# Shaping an antibody against an archaeal cytosolic protein

Target, a cytosolic protein from Archaea or one domain of it: MVDCNQEELKNKCACTYSSCSRRGKCCKCIEYHLSMNELPGCIFAKISKGAERSYNRSFKYFAKLVLDQ

Starting antibody Fv, each chain numbered sequentially: VH: EVQLLESGGGLVQPGGSLRLSCAASGFDFEWFLISWVRQAPGKGLEWVSSINSNGGRTVYADSVKGRFTISRDNSKNTLYLQMNSLRAEDTAVYYCARDGLGSIDEDDDEDVWGQGTTVTVSS VL: QAVLTQPASLSASPGASASLTCTLRSGDSIADFDIYWYQQKPGSPPQYLLRYDDDSVKQQGSGVPSRFSGSKDASANAGILLISGLQSEDEADYYCMIIHFPALVFGGGTKLTVL

Every structure and binding outcome here is computed, and none has been measured.

## The CDR loops around target Glu38, Tyr55 and Asn56

Round 1. What happens with VH R57K + VL D32P?

Result: Predicted affinity is lower. VH Arg57 originally forms a salt bridge with target Glu38 and a hydrogen bond to Tyr32, while VL Asp32 grazes target Arg53. The variant cannot be placed reliably, so the cause stays open.

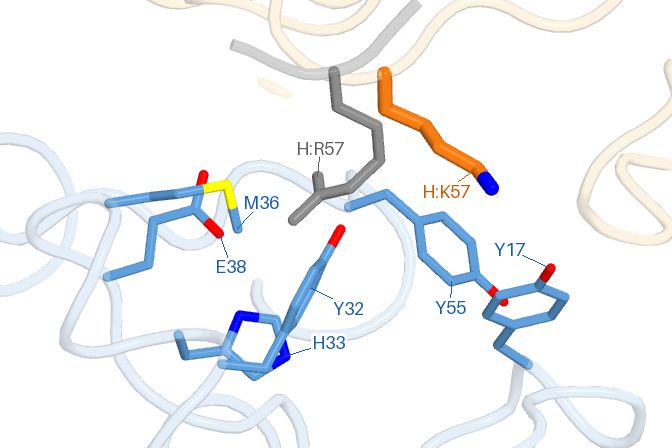
VH R57K, with the old side chain gray, the new one orange and target residues, including Tyr32 and Glu38, blue. Throughout, dashed lines are the polar contacts of just the one model drawn; some don't hold up in repeat predictions, and the text doesn't count them.

Round 2. How does VH W31D + VL P102V fare?

Result: It lowers predicted affinity and leaves the pose uncertain. VH Trp31 lies against target Lys60 and Lys64, whereas VL Pro102 only brushes target Tyr17. Aspartate complements lysine's charge but probably cannot replace a broad ring's packing.

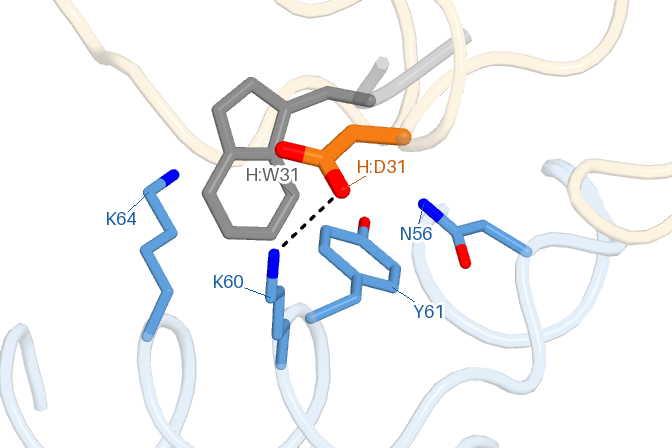
VH W31D beside target Lys60 and Lys64.

Round 3. What about VL A31G + F101H?

Result: Predicted affinity is lower. Histidine, like phenylalanine, rests against target Tyr17 and Tyr55, and VL position 31 trades a faint touch on target Arg53 for one on Lys49. These contacts do not explain the drop.

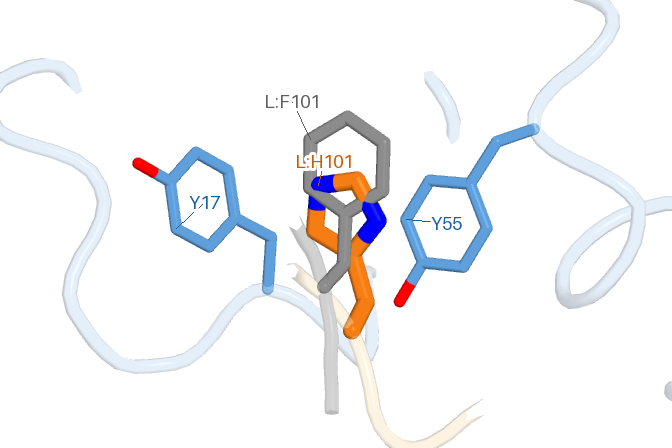
VL F101H beside target Tyr17 and Tyr55.

Round 4. Where does VH S53R + G102S rank?

Result: Far lower in predicted affinity, with no dependable pose. Beforehand, VH Ser53 hydrogen-bonds to target Asn56, and the VH Gly102 backbone to target Tyr61. Arginine may crowd the serine's site, though either mutation could be responsible.

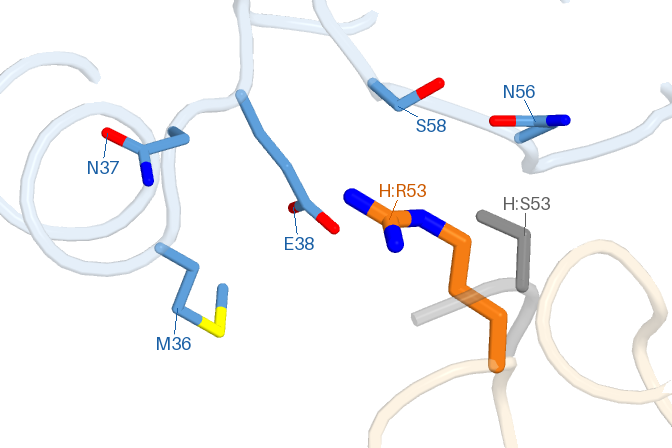
VH S53R near target Glu38 and Asn56.

Round 5. What follows from VH E30D + VL I99K?

Result: Predicted affinity is higher, and this variant replaces the start as the running best. The shorter aspartate keeps the salt bridge to target Lys60, while the lysine lies against target Ser54 where isoleucine met Tyr55. Elsewhere, VH gains packing on target Met36 and loses some on Arg53 and Lys64, so no single cause stands out.

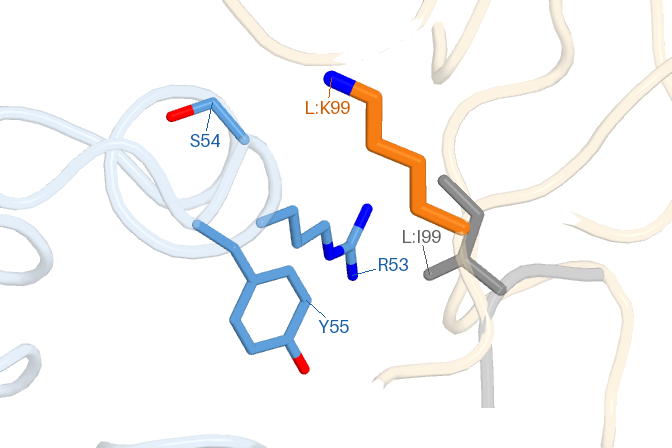
VL I99K beside target Ser54 and Tyr55.

## The patches around target Arg53 and Met36

Round 6. What does VL F33W + D34Q do?

Result: It lowers predicted affinity. Tryptophan packs against target Arg53, which phenylalanine only grazed, but the salt bridges from VL Asp34 and Asp53 to that arginine disappear. Charge pairing may matter more here than added bulk.

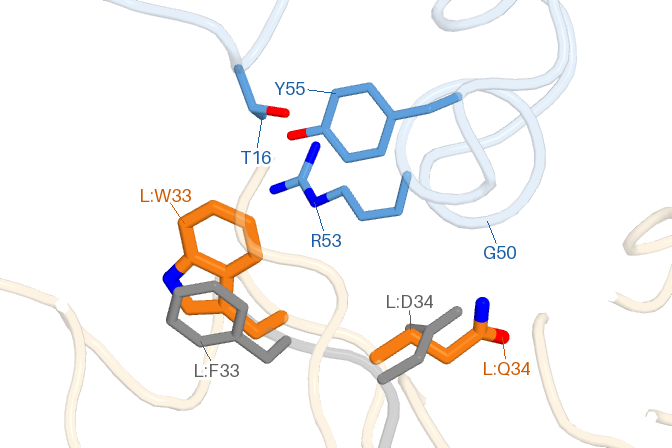
VL F33W + D34Q near target Gly50 and Arg53.

Round 7. And VH R57Y + VL F33L?

Result: Predicted affinity is much lower, and no reliable pose emerges. In the running best, VH Arg57 lies on target Met36 and pairs with Glu38, while VL Phe33 skims target Arg53. A rigid ring may fit poorly where the flexible arginine sits.

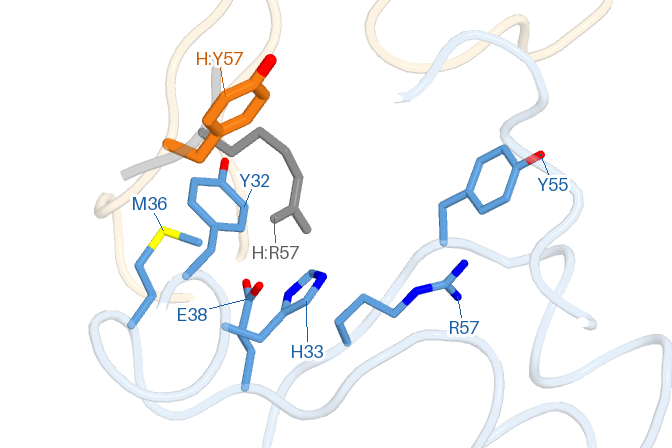
VH R57Y near target Met36 and Glu38.

Round 8. How does VH N54M + G56F compare?

Result: Its predicted affinity is far lower. VH Asn54 rests on target Met36, which VH Gly56 just reaches. Larger side chains might crowd this stretch of CDR-H2, but the new pose is too uncertain to tell.

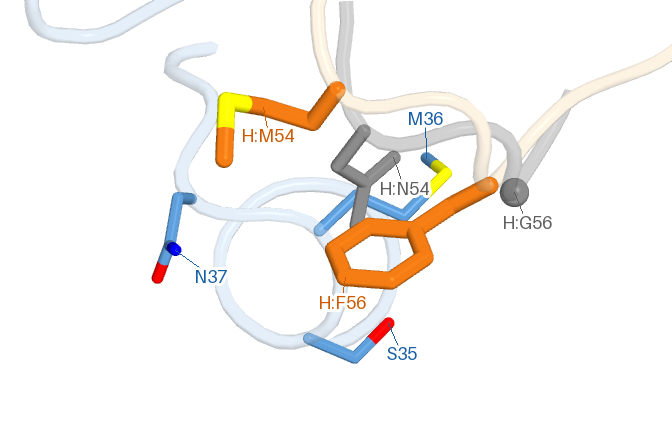
VH N54M + G56F beside target Ser35, Met36 and Asn37.

Round 9. What comes of VL D53Y + K99W?

Result: Predicted affinity is sharply lower. Tyrosine replaces a salt bridge to target Arg53 with packing, and tryptophan covers target Tyr55 as well as Ser54. The pose shifts, suggesting that lost charge, added bulk or both disturb the fit.

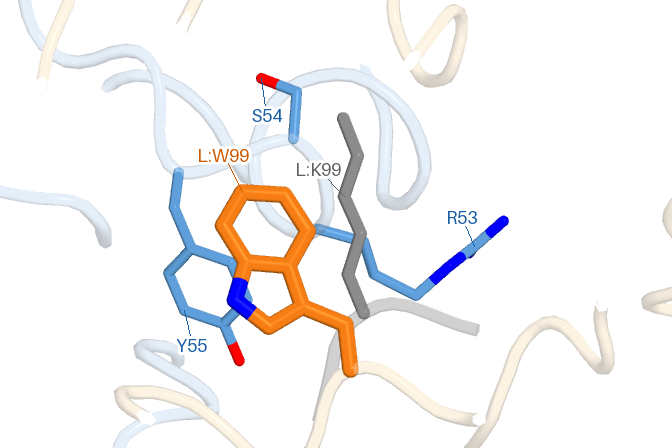
VL K99W beside target Arg53, Ser54 and Tyr55.

Round 10. What if side chains shrink, with VH S53G + VL K99S?

Result: Predicted affinity comes out lower. VH Ser53 brushed target Ser58 and VL Lys99 lay against target Ser54, but neither replacement holds a steady contact. The VH Asp30 salt bridge to target Lys60 also goes, which may contribute.

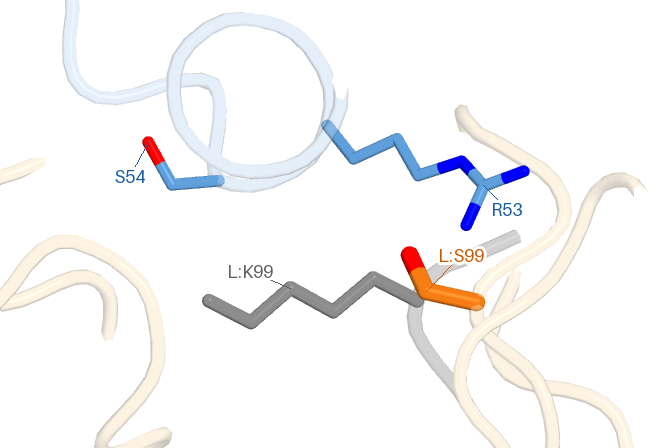
VL K99S near target Arg53 and Ser54.

Round 11. What if they grow, with VH L33Y + G56L?

Result: This variant has lower predicted affinity. Tyrosine keeps the packing on target Asn56, extends it to Tyr55, and hydrogen-bonds to Glu38 and the target backbone. VH Leu56 settles on target Met36 as VH Asn54 stops packing there. The richer contacts leave the decline unexplained.

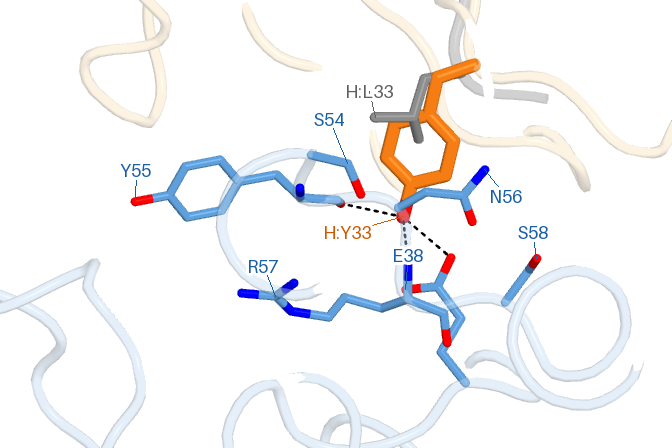
VH L33Y among target Glu38, Tyr55, Asn56 and Arg57.

## CDR-H3 and its neighbouring loops

Round 12. Where does VH G102P + S103E land?

Result: Higher in predicted affinity, making it the running best. Neither old residue holds a steady contact at this stage. Proline now nestles against target Gly50 and Ser54, with a backbone hydrogen bond to Tyr61, while glutamate makes only glancing contacts. Proline may fill space and stiffen the loop, but its share cannot be separated.

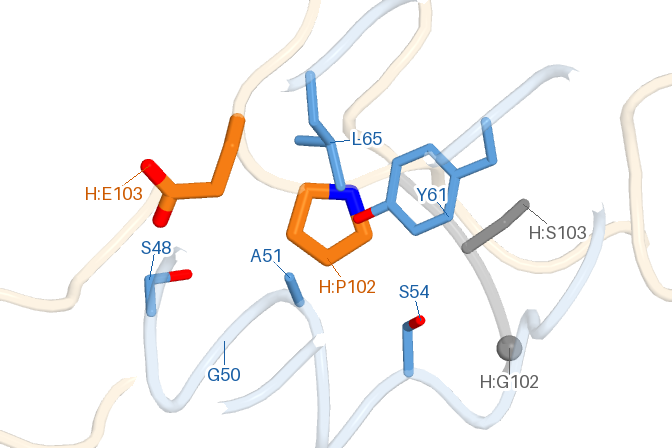
VH G102P + S103E near target Gly50, Ser54 and Tyr61, with the old binder laid onto the new pose.

Round 13. What is the effect of VH N52L + L101N?

Result: Predicted affinity is lower. Leucine cannot keep the VH Asn52 hydrogen bond to target Glu38, and VH position 101 swaps packing on target Tyr61 for a hydrogen bond. Each site plausibly prefers its original polarity.

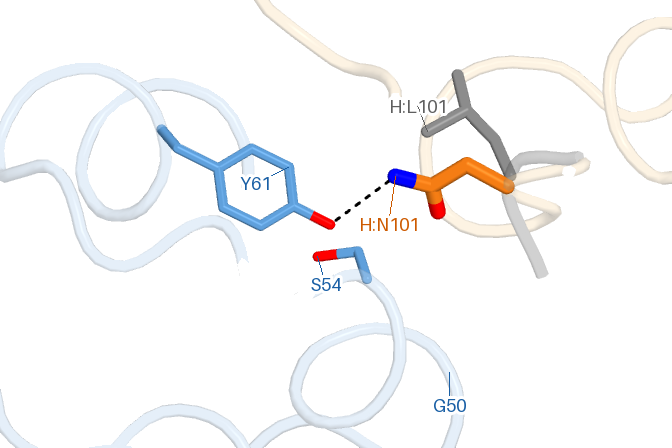
VH L101N near target Ser54 and Tyr61, with the old binder laid onto the new pose.

Round 14. How about VH R57G + D99Q?

Result: Predicted affinity is higher, and both mutations join the running best. Glycine gives up the arginine's packing on target Met36, salt bridge to Glu38 and hydrogen bond to the Tyr55 backbone. VH position 99 grazes target Ser54 before and after. The contacts do not account for the gain, but that salt bridge appears dispensable.

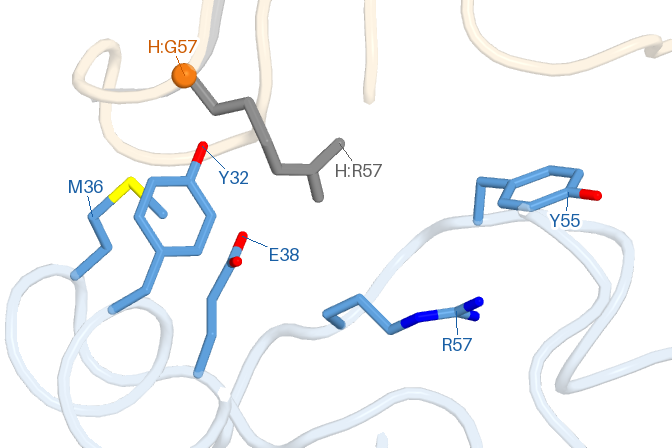
VH R57G near target Met36, Glu38 and Tyr55.

Round 15. What does VH P102F + I104D bring?

Result: Lower predicted affinity. Phenylalanine retains the contacts with target Gly50 and Tyr61 and trades Ser54 for Ala51. Aspartate loses isoleucine's packing on target Tyr61, Lys64 and Leu65, a largely nonpolar surface that probably suits a small charged group poorly.

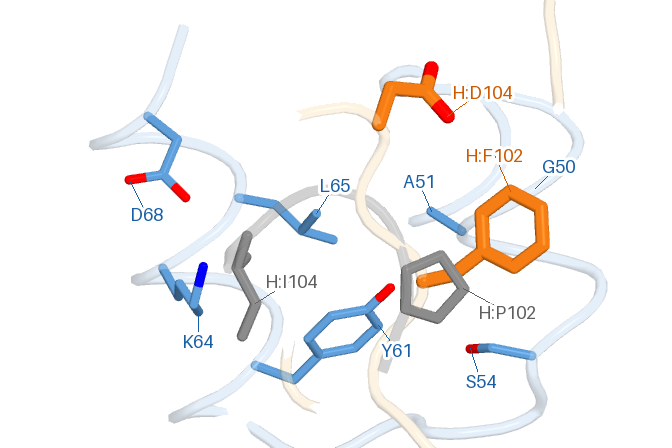
VH P102F + I104D near target Gly50, Tyr61, Lys64 and Leu65.

Round 16. How does VH L101E + I104P turn out?

Result: Predicted affinity is far lower. Glutamate keeps leucine's packing on target Asn56 and Tyr61 and adds a hydrogen bond to Asn56, but proline leaves isoleucine's patch for target Asp68. New salt bridges from VH Glu103 and Asp108 to target Lys64 apparently cannot offset the lost packing or a partly buried charge.

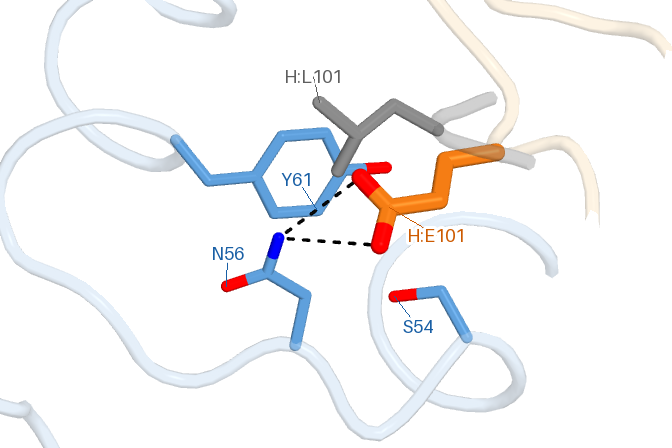
VH L101E beside target Ser54, Asn56 and Tyr61.

Round 17. What happens with VH E103G + VL F101H?

Result: Predicted affinity is about unchanged, and the running best stands. Glycine drops glutamate's hydrogen bond to target Ser48, while histidine preserves the packing on target Tyr17 and Tyr55. Both seem tolerated together, so F101H need not be the cause of the drop in round 3.

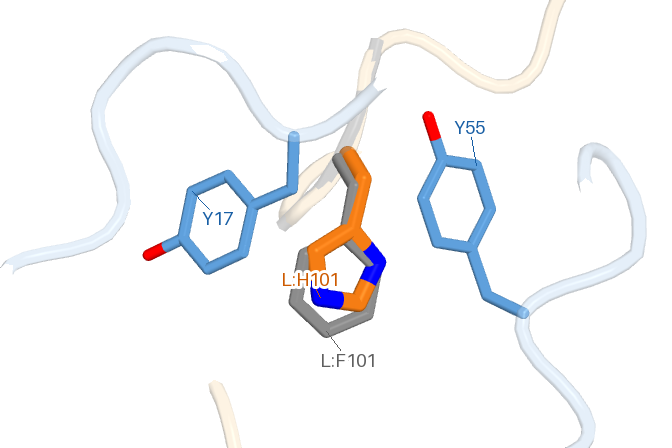
VL F101H against target Tyr17 and Tyr55.

## The whole interface

The overall best comes from round 14, with far higher predicted affinity than the start. It carries VH E30D + R57G + D99Q + G102P + S103E and VL I99K.

Its sequence: VH: EVQLLESGGGLVQPGGSLRLSCAASGFDFDWFLISWVRQAPGKGLEWVSSINSNGGGTVYADSVKGRFTISRDNSKNTLYLQMNSLRAEDTAVYYCARQGLPEIDEDDDEDVWGQGTTVTVSS VL: QAVLTQPASLSASPGASASLTCTLRSGDSIADFDIYWYQQKPGSPPQYLLRYDDDSVKQQGSGVPSRFSGSKDASANAGILLISGLQSEDEADYYCMIKHFPALVFGGGTKLTVL

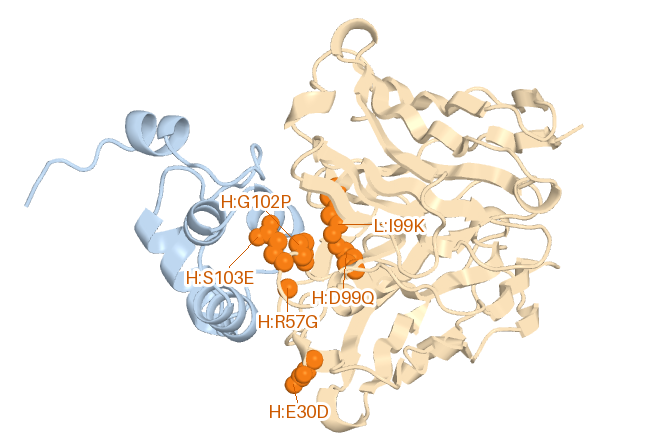
The final complex, target pale blue and binder pale orange, with side chains that differ from the start as orange spheres.

What does this target want? Because the mutations come in pairs, preferences at single positions are inferences. The predictions favor nonpolar packing around target Tyr61, Lys64 and Leu65 from VH Trp31, Leu101 and Ile104, with VH Pro102 against target Gly50 and Ser54.

Around that core, they favor acids facing basic residues: VH Asp30 at target Lys60, and VL Asp34, Asp53 and Asp54 at the patch of target Lys49 and Arg53. Small polar VH Asn52 and Asn54 suit target Glu38 and Met36, while VL Lys99 and a ring at VL position 101 cover target Tyr55.

The predictions disfavor acids in place of the nonpolar core, bulky substitutions in CDR-H2, and removing the VL acids that pair with target Arg53. Extra contacts alone do not ensure higher predicted affinity.